# Side-chain replacements in a minibinder against an actinomycete carrier domain

The target was a carrier domain-containing protein from Actinomycetes, possibly represented by a single domain.

Target sequence: MSADTAELEKLLVEWVERWIEGESDMAIGARTNLSHTGLLDSMAIVGLISYLEEQAGTEFDFATYDPMKGVSIQGLIKHCVG

Starting binder sequence: SSPKEKLAEKIKELRNDPDADEKDFEALKAEINKVAEEDGGMTRAEYKLMMTEVFIIASEKAEARAQ

The two are predicted to dock like this:
Amino acid sequence: MSADTAELEKLLVEWVERWIEGESDMAIGARTNLSHTGLLDSMAIVGLISYLEEQAGTEFDFATYDPMKGVSIQGLIKHCVG
Amino acid sequence: SSPKEKLAEKIKELRNDPDADEKDFEALKAEINKVAEEDGGMTRAEYKLMMTEVFIIASEKAEARAQ
Repeated sequence: MSADTAELEKLLVEWVERWIEGESDMAIGARTNLSHTGLLDSMAIVGLISYLEEQAGTEFDFATYDPMKGVSIQGLIKHCVG
Repeated sequence: SSPKEKLAEKIKELRNDPDADEKDFEALKAEINKVAEEDGGMTRAEYKLMMTEVFIIASEKAEARAQ
């Protein structure tokens, strides 16, 4: 395990902030519902998930993720690393 | 049309359906997984993008209901 949850949250928040740079000054946190912002399409979210997998050293299981709780950095991390 | 095109159409239908609920999204995820398991069904990249599209739509609808 290469990073703990707090570090993963920081890295993913920074990733999203870089993605939206110049498009919005919205405050992004670990609990922000990324699907609601209108700023990230499916390619962006796949990119974020790929980055999470790389930093965590674990594959994200797309088949079992439950999006009814929202698509947030915290939710993605919990699903990926537990 | 191809199985992937039929899935894309179903995703659009659920996006525009104000009554779509978790059962509809679980059924759609199951259909995507079934197509992904077939020989020549879809690439890994296509699978991730399609599943993530479903995640976004379902999350948006769940958020709207929580208002």

All structures and effects on binding reported here were computed, not measured in an experiment.

## The third helix and its target surface

Trial 1 changed binder threonine 52 to valine and phenylalanine 55 to methionine, both in the third helix. Thr52 had rested against target Ser42, Ile45 and Val46, and Phe55 against target Phe62, Tyr65 and Pro67. The pair was of interest because it left predicted binding about the same, and the starting design remained the running best. Val52 added target Phe62 to its neighbours, while Met55 touched target Tyr65 and Val71, suggesting that other nonpolar side chains could cover this surface.

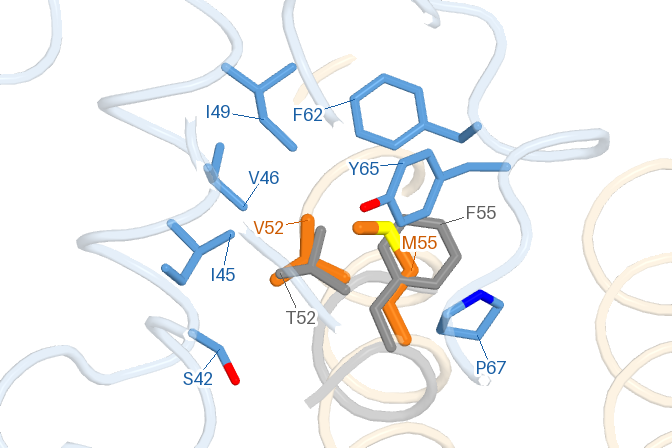
Binder threonine 52 to valine and phenylalanine 55 to methionine, with old side chains in gray, new ones in orange and target residues, including Val46, Phe62 and Tyr65, in blue. Dashes in these pictures mark polar contacts in a single prediction; the discussion ignores those that don't recur across predictions.

Trial 2 changed binder phenylalanine 55 to tyrosine, adding a hydroxyl to the ring that met target Phe62, Tyr65 and Pro67. As for this replacement, the design ended up binding worse in the prediction. Tyr55 kept those neighbours and hydrogen-bonded to the backbone of target Phe62. That bond may not have repaid the cost of removing a hydroxyl from water.

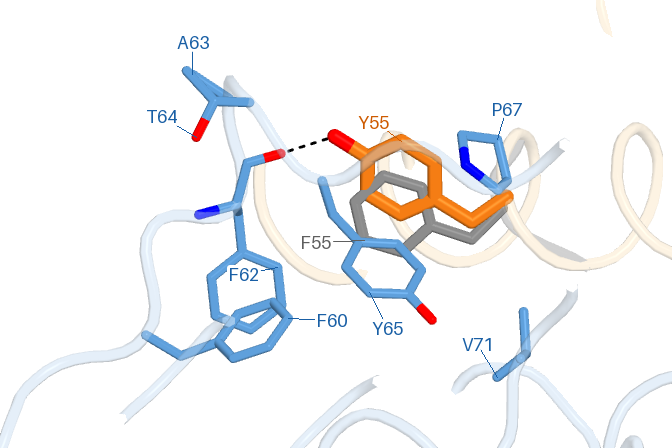
Binder phenylalanine 55 to tyrosine, with target Phe62, Tyr65 and Pro67.

Trial 3 changed binder glutamate 63 to leucine. Glu63 had hydrogen-bonded to target Asn33 and lain against target His36. With leucine, the design was predicted to rank below the running best. The binder shifted, and Leu63 met target Ser35, Asp41 and Ser42, polar neighbours that probably suited a nonpolar side chain poorly.

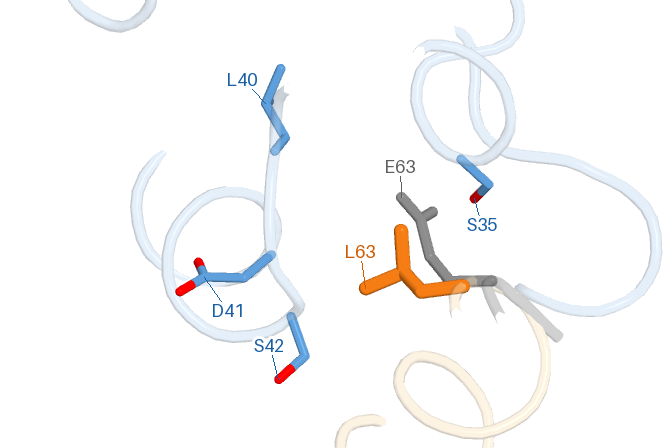
Binder glutamate 63 to leucine near target Ser35, Asp41 and Ser42, with the old binder overlaid on the new pose.

Trial 4 combined binder phenylalanine 55 to aspartate with alanine 62 to glutamine. Phe55 had covered target Phe62, Tyr65 and Pro67, and Ala62 had touched target Met68. For this pair, predicted binding was far lower. The binder adopted a different pose, in which Asp55 only grazed target Met68 and Gln62 had no lasting partner. A charge probably suited the nonpolar patch badly, although the replacements were not tested separately.

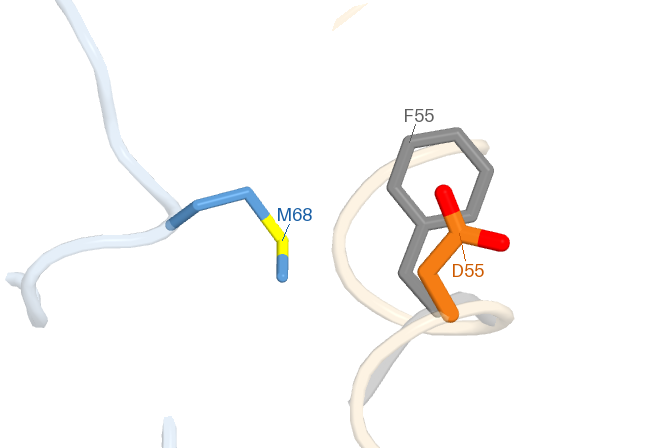
Binder phenylalanine 55 to aspartate near target Met68, with the old binder overlaid on the new pose.

## Around target Met43, Val46 and Phe62

Trial 5 changed binder leucine 49 to histidine, at a position that lay against target Ser42, Met43 and Val46. The replacement merited attention because it greatly impaired predicted binding. His49 still touched target Ser42 and Met43 and hydrogen-bonded to the serine, but both it and binder Lys48 lost target Val46. A flat, polar ring apparently substituted poorly for branched, nonpolar leucine.

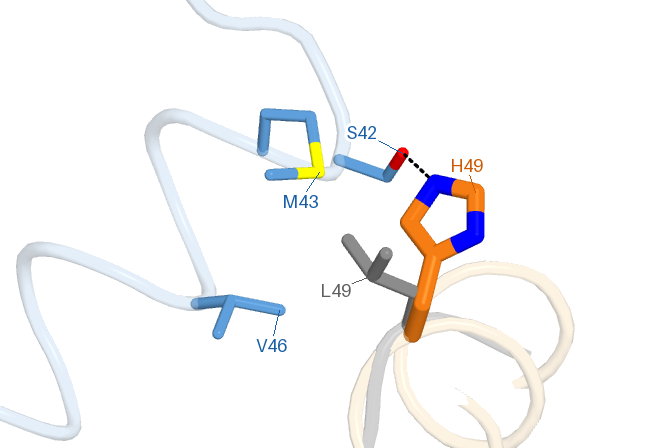
Binder leucine 49 to histidine, with target Ser42, Met43 and Val46.

Trial 6 changed binder tyrosine 47 to lysine, removing a ring that had leaned on target Phe62. The design ended up with weaker predicted binding. Lys47 made no persistent contact, and the binder shifted. The aromatic pairing may have helped to hold the helix in place.

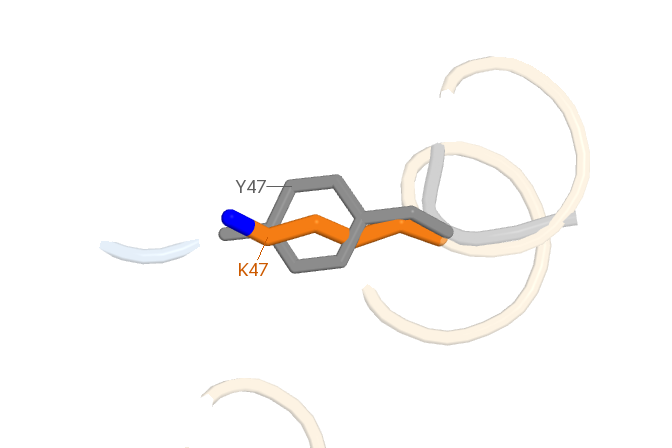
Binder tyrosine 47 to lysine, with the old binder overlaid on the new pose and no target residue near enough to draw.

Trial 7 combined binder leucine 49 to tyrosine with isoleucine 56 to valine. Leu49 had contacted target Ser42, Met43 and Val46, and Ile56 target Ser35, Ser42 and Ile45. With both replacements, the design was expected to rank below the running best. Tyr49 lost target Val46, and the shorter Val56 only skimmed its former neighbours. Looser packing at either site could have been responsible.

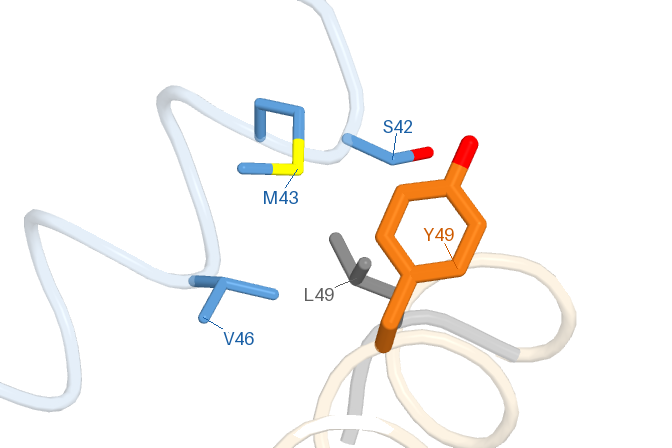
Binder leucine 49 to tyrosine, with target Ser42, Met43 and Val46.

Trial 8 changed binder leucine 49 to methionine, again opposite target Ser42, Met43 and Val46. For this replacement, computed binding was lower. Met49 kept the same neighbours, so its own contacts did not explain the result. Elsewhere, binder Lys48 lost target Val46, and binder Ser59 lost its hydrogen bond to the backbone of target Val71. Leucine's shape may have mattered along with its nonpolar character.

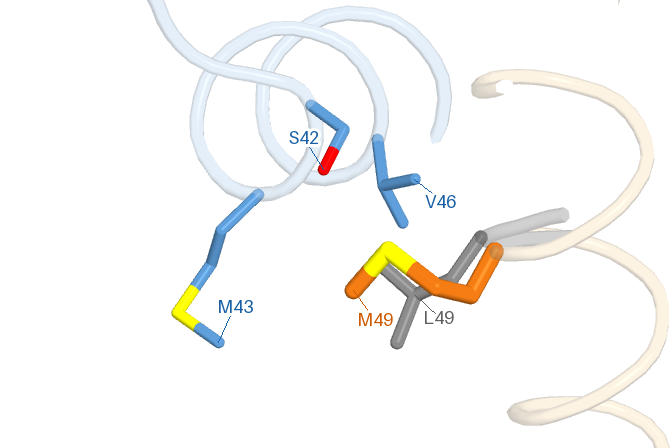
Binder leucine 49 to methionine, with target Ser42, Met43 and Val46.

Trial 9 changed binder lysine 48 to arginine. Lys48 had lain across target Val46 and Phe62. The replacement was of interest because it improved predicted binding, and it was carried forward in a new running best. Arg48 kept target Phe62, hydrogen-bonded to target Ser50 and formed a salt bridge with target Glu53. Its longer reach and broad guanidinium group probably engaged polar partners that lysine had missed despite carrying the same charge.

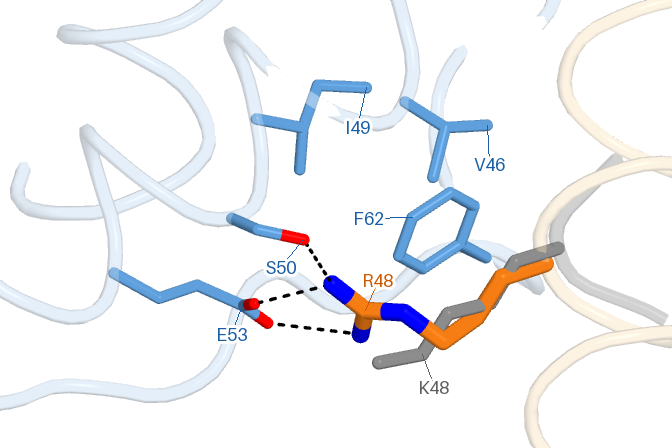
Binder lysine 48 to arginine, with target Ser50, Glu53 and Phe62.

## From target Ser35 to Glu53

Trial 10 combined binder asparagine 33 to isoleucine, in the second helix, with glutamate 60 to aspartate, in the third. Binder Asn33 had brushed target Ala63, and Glu60 had rested on target Ser35. As for this pair, modelled binding ended up weaker than that of the running best. The binder shifted, Ile33 had no lasting contact, and Asp60 hydrogen-bonded to target Ser42. The shift may have cost more than that bond returned, but neither replacement could be singled out.

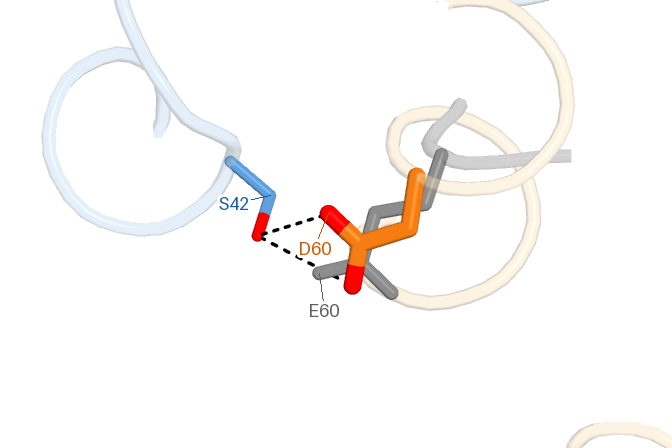
Binder glutamate 60 to aspartate near target Ser42, with the old binder overlaid on the new pose.

Trial 11 changed binder leucine 49 to glutamine. In the running best, Leu49 touched target Ser42 and Met43. With glutamine, the design fell below the running best in predicted binding. Gln49 held no stable contact and the pose shifted, consistent with a site that preferred a compact, nonpolar side chain.

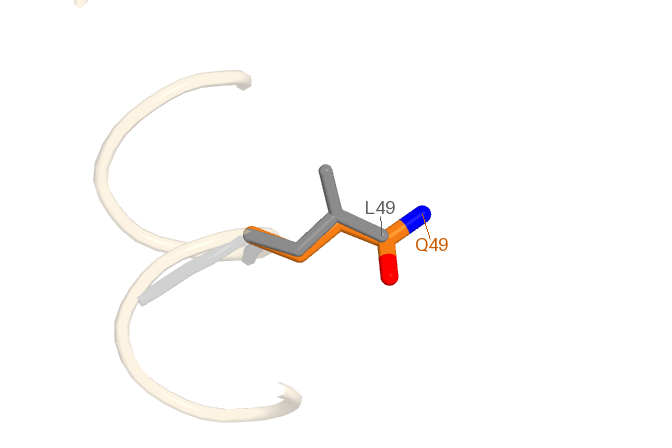
Binder leucine 49 to glutamine, with the old binder overlaid on the new pose and no target residue near enough to draw.

Trial 12 changed binder arginine 48 to tryptophan. Arg48 had bonded to target Ser50 and Glu53 and touched target Phe62. For tryptophan, predicted binding was far lower. Trp48 spread over target Val46, Ile49, Ser50, Glu53 and Phe62 but formed neither the hydrogen bond nor the salt bridge. Covering polar groups without pairing them probably outweighed the broader packing.

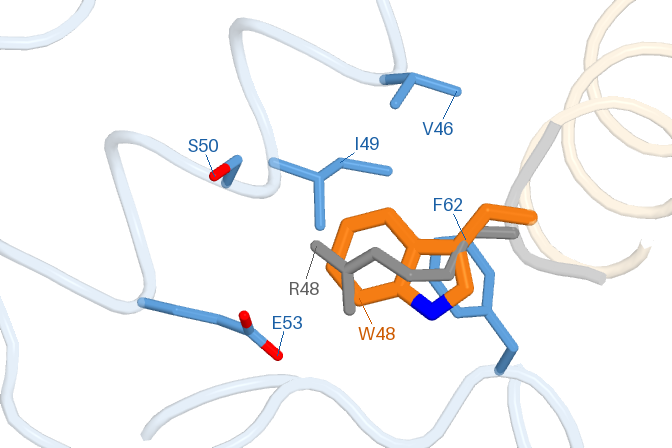
Binder arginine 48 to tryptophan, with target Val46, Ile49, Ser50, Glu53 and Phe62.

Trial 13 combined binder phenylalanine 25 to tryptophan with arginine 48 to glutamate. Phe25, in the second helix, had grazed target Met68, while Arg48 had engaged target Ser50, Glu53 and Phe62. The pair deserved a look because it severely impaired computed binding. Trp25 lightly touched target Pro67 and Met68, and Glu48 retained only target Phe62. A negative charge near target Glu53 was a plausible cause, though its effect was not isolated.

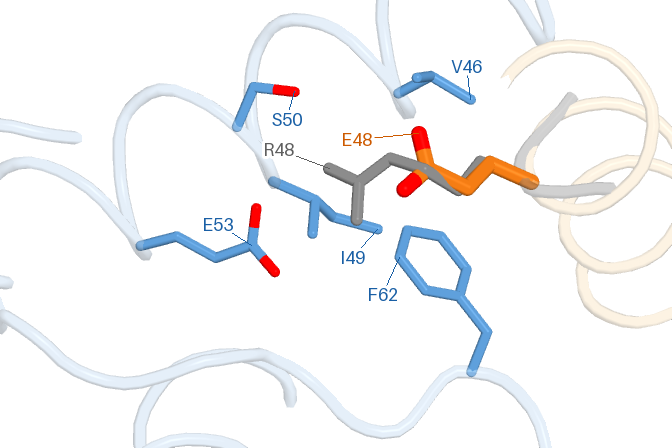
Binder arginine 48 to glutamate, with target Ser50, Glu53 and Phe62.

## Around target His36, Pro67 and Val71

Trial 14 combined binder alanine 45 to leucine with serine 59 to glycine, both in the third helix. Ala45 had lacked a regular partner, whereas Ser59 had touched target Gly70 and Val71 and hydrogen-bonded to target Asn33, Ser35 and the Val71 backbone. The design ended up binding better in the prediction, and both replacements joined Arg48 in the running best.

Leu45 only brushed target Val46, and Gly59 only skimmed target Ser35, Pro67 and Gly70. In the second helix, however, binder Phe25 and Glu26 gained contact with target Pro67, and binder Lys29 hydrogen-bonded to the backbone of target Ala63. These gains may have outweighed the lost serine bonds, but neither replacement could be credited alone.

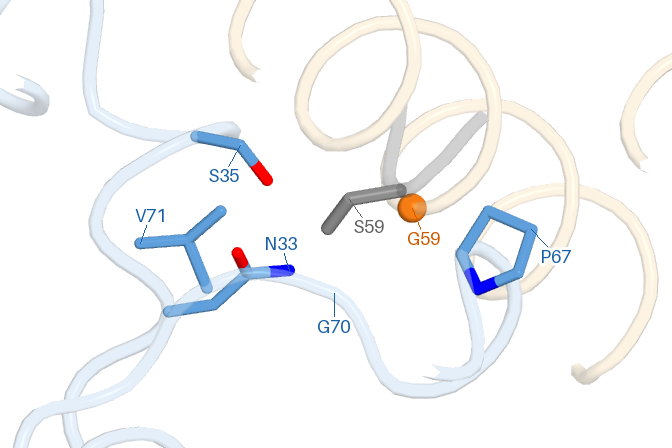
Binder serine 59 to glycine, with target Asn33, Ser35, Pro67, Gly70 and Val71.

Trial 15 changed binder phenylalanine 55 to methionine on its own. Phe55 still lay against target Phe62, Tyr65 and Pro67. With methionine, the design was predicted to rank alongside the running best, which stayed unchanged. Met55 gave up target Pro67 but kept Phe62 and Tyr65 and reached Phe60 and Val71. The flexible, nonpolar chain seemed to trade one set of contacts for a comparable one.

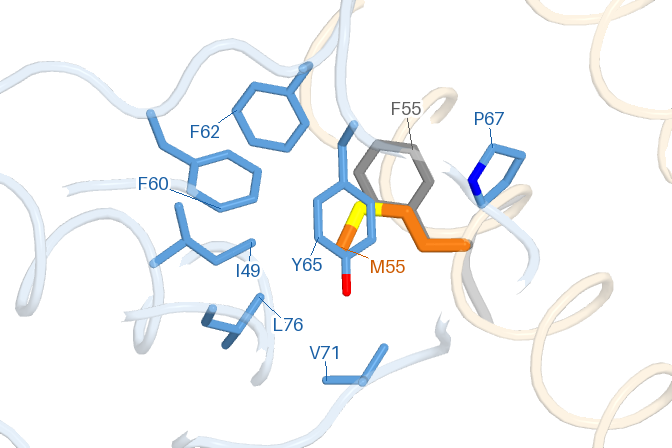
Binder phenylalanine 55 to methionine, with target Phe60, Phe62, Tyr65 and Val71.

Trial 16 combined binder alanine 58 to tyrosine with glutamate 60 to leucine. Ala58 had sat against target Pro67, and Glu60 had just reached target Ser35. For this pair, modelled binding was far lower. Tyr58 contacted target Pro67 and Met68, and Leu60 target Ser35 and His36, but binder Phe25 and Glu26 lost target Pro67. The large ring may have crowded out the second helix, or leucine may have suited its polar neighbours poorly.

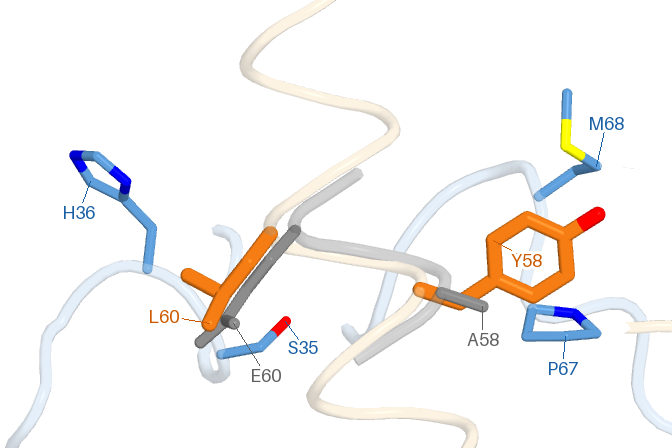
Binder alanine 58 to tyrosine and glutamate 60 to leucine, with target Ser35, His36, Pro67 and Met68.

Trial 17 combined binder glutamate 26 to aspartate with glutamate 63 to lysine. Glu26 had touched target Pro67 near the similarly charged target Asp66, and Glu63 had rested on target His36. The pair was of note because it impaired predicted binding. Asp26 had no lasting contact, while Lys63 stayed against target His36. Binder Phe25 lost target Pro67, and binder Lys29 lost its bond to target Ala63. A loosened second helix or the charge reversal could each have contributed.

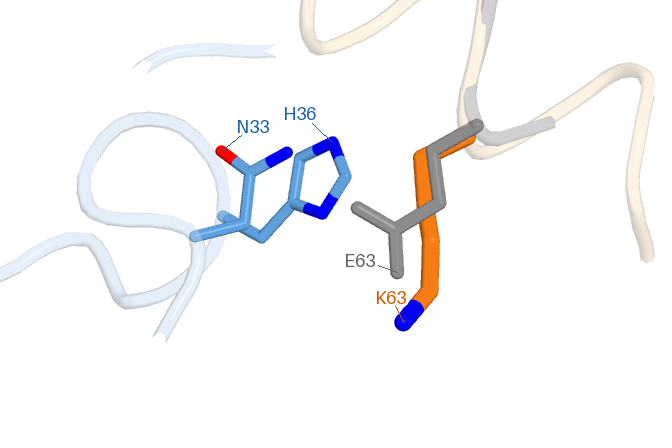
Binder glutamate 63 to lysine, with target Asn33 and His36.

## The interface as a whole

The best design came from trial 14 and carried lysine 48 to arginine, alanine 45 to leucine and serine 59 to glycine. Its predicted binding was far better than that of the start, and its interface was modelled with confidence.

Final binder sequence: SSPKEKLAEKIKELRNDPDADEKDFEALKAEINKVAEEDGGMTRLEYRLMMTEVFIIAGEKAEARAQ

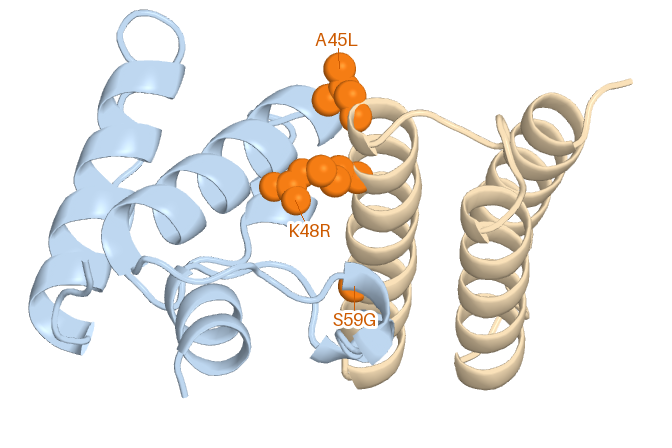
The final complex, with the target in pale blue, the binder in pale orange and side chains that differ from the start as orange spheres.

The predictions favored a largely nonpolar face on the binder's third helix. Binder Tyr47, Met51 and Phe55 gathered around target Phe62, while binder Leu49, Thr52 and Ile56 together covered target Ser35, Ser42, Met43, Ile45 and Val46. Position 55 accepted phenylalanine or methionine, position 49 did best with leucine, and position 47 preferred its aromatic ring to lysine. Beside this face, arginine was favored at binder position 48, where it paired with target Ser50 and Glu53.

Near target Pro67, the favored design had small residues at binder positions 58 and 59, although each was varied only alongside another replacement, and Gly59 came with Leu45. The binder's second helix completed the site, with Phe25 and Glu26 against target Pro67 and Lys29 bonded to the backbone of target Ala63 and Tyr65.

The predictions disfavored polar groups at binder positions 49 and 55, tryptophan at 48 and leucine in place of Glu63. Less certainly, they also disfavored a negative charge at 48 and bulk at 58. An added hydrogen bond or a wider contact surface did not by itself ensure better predicted binding.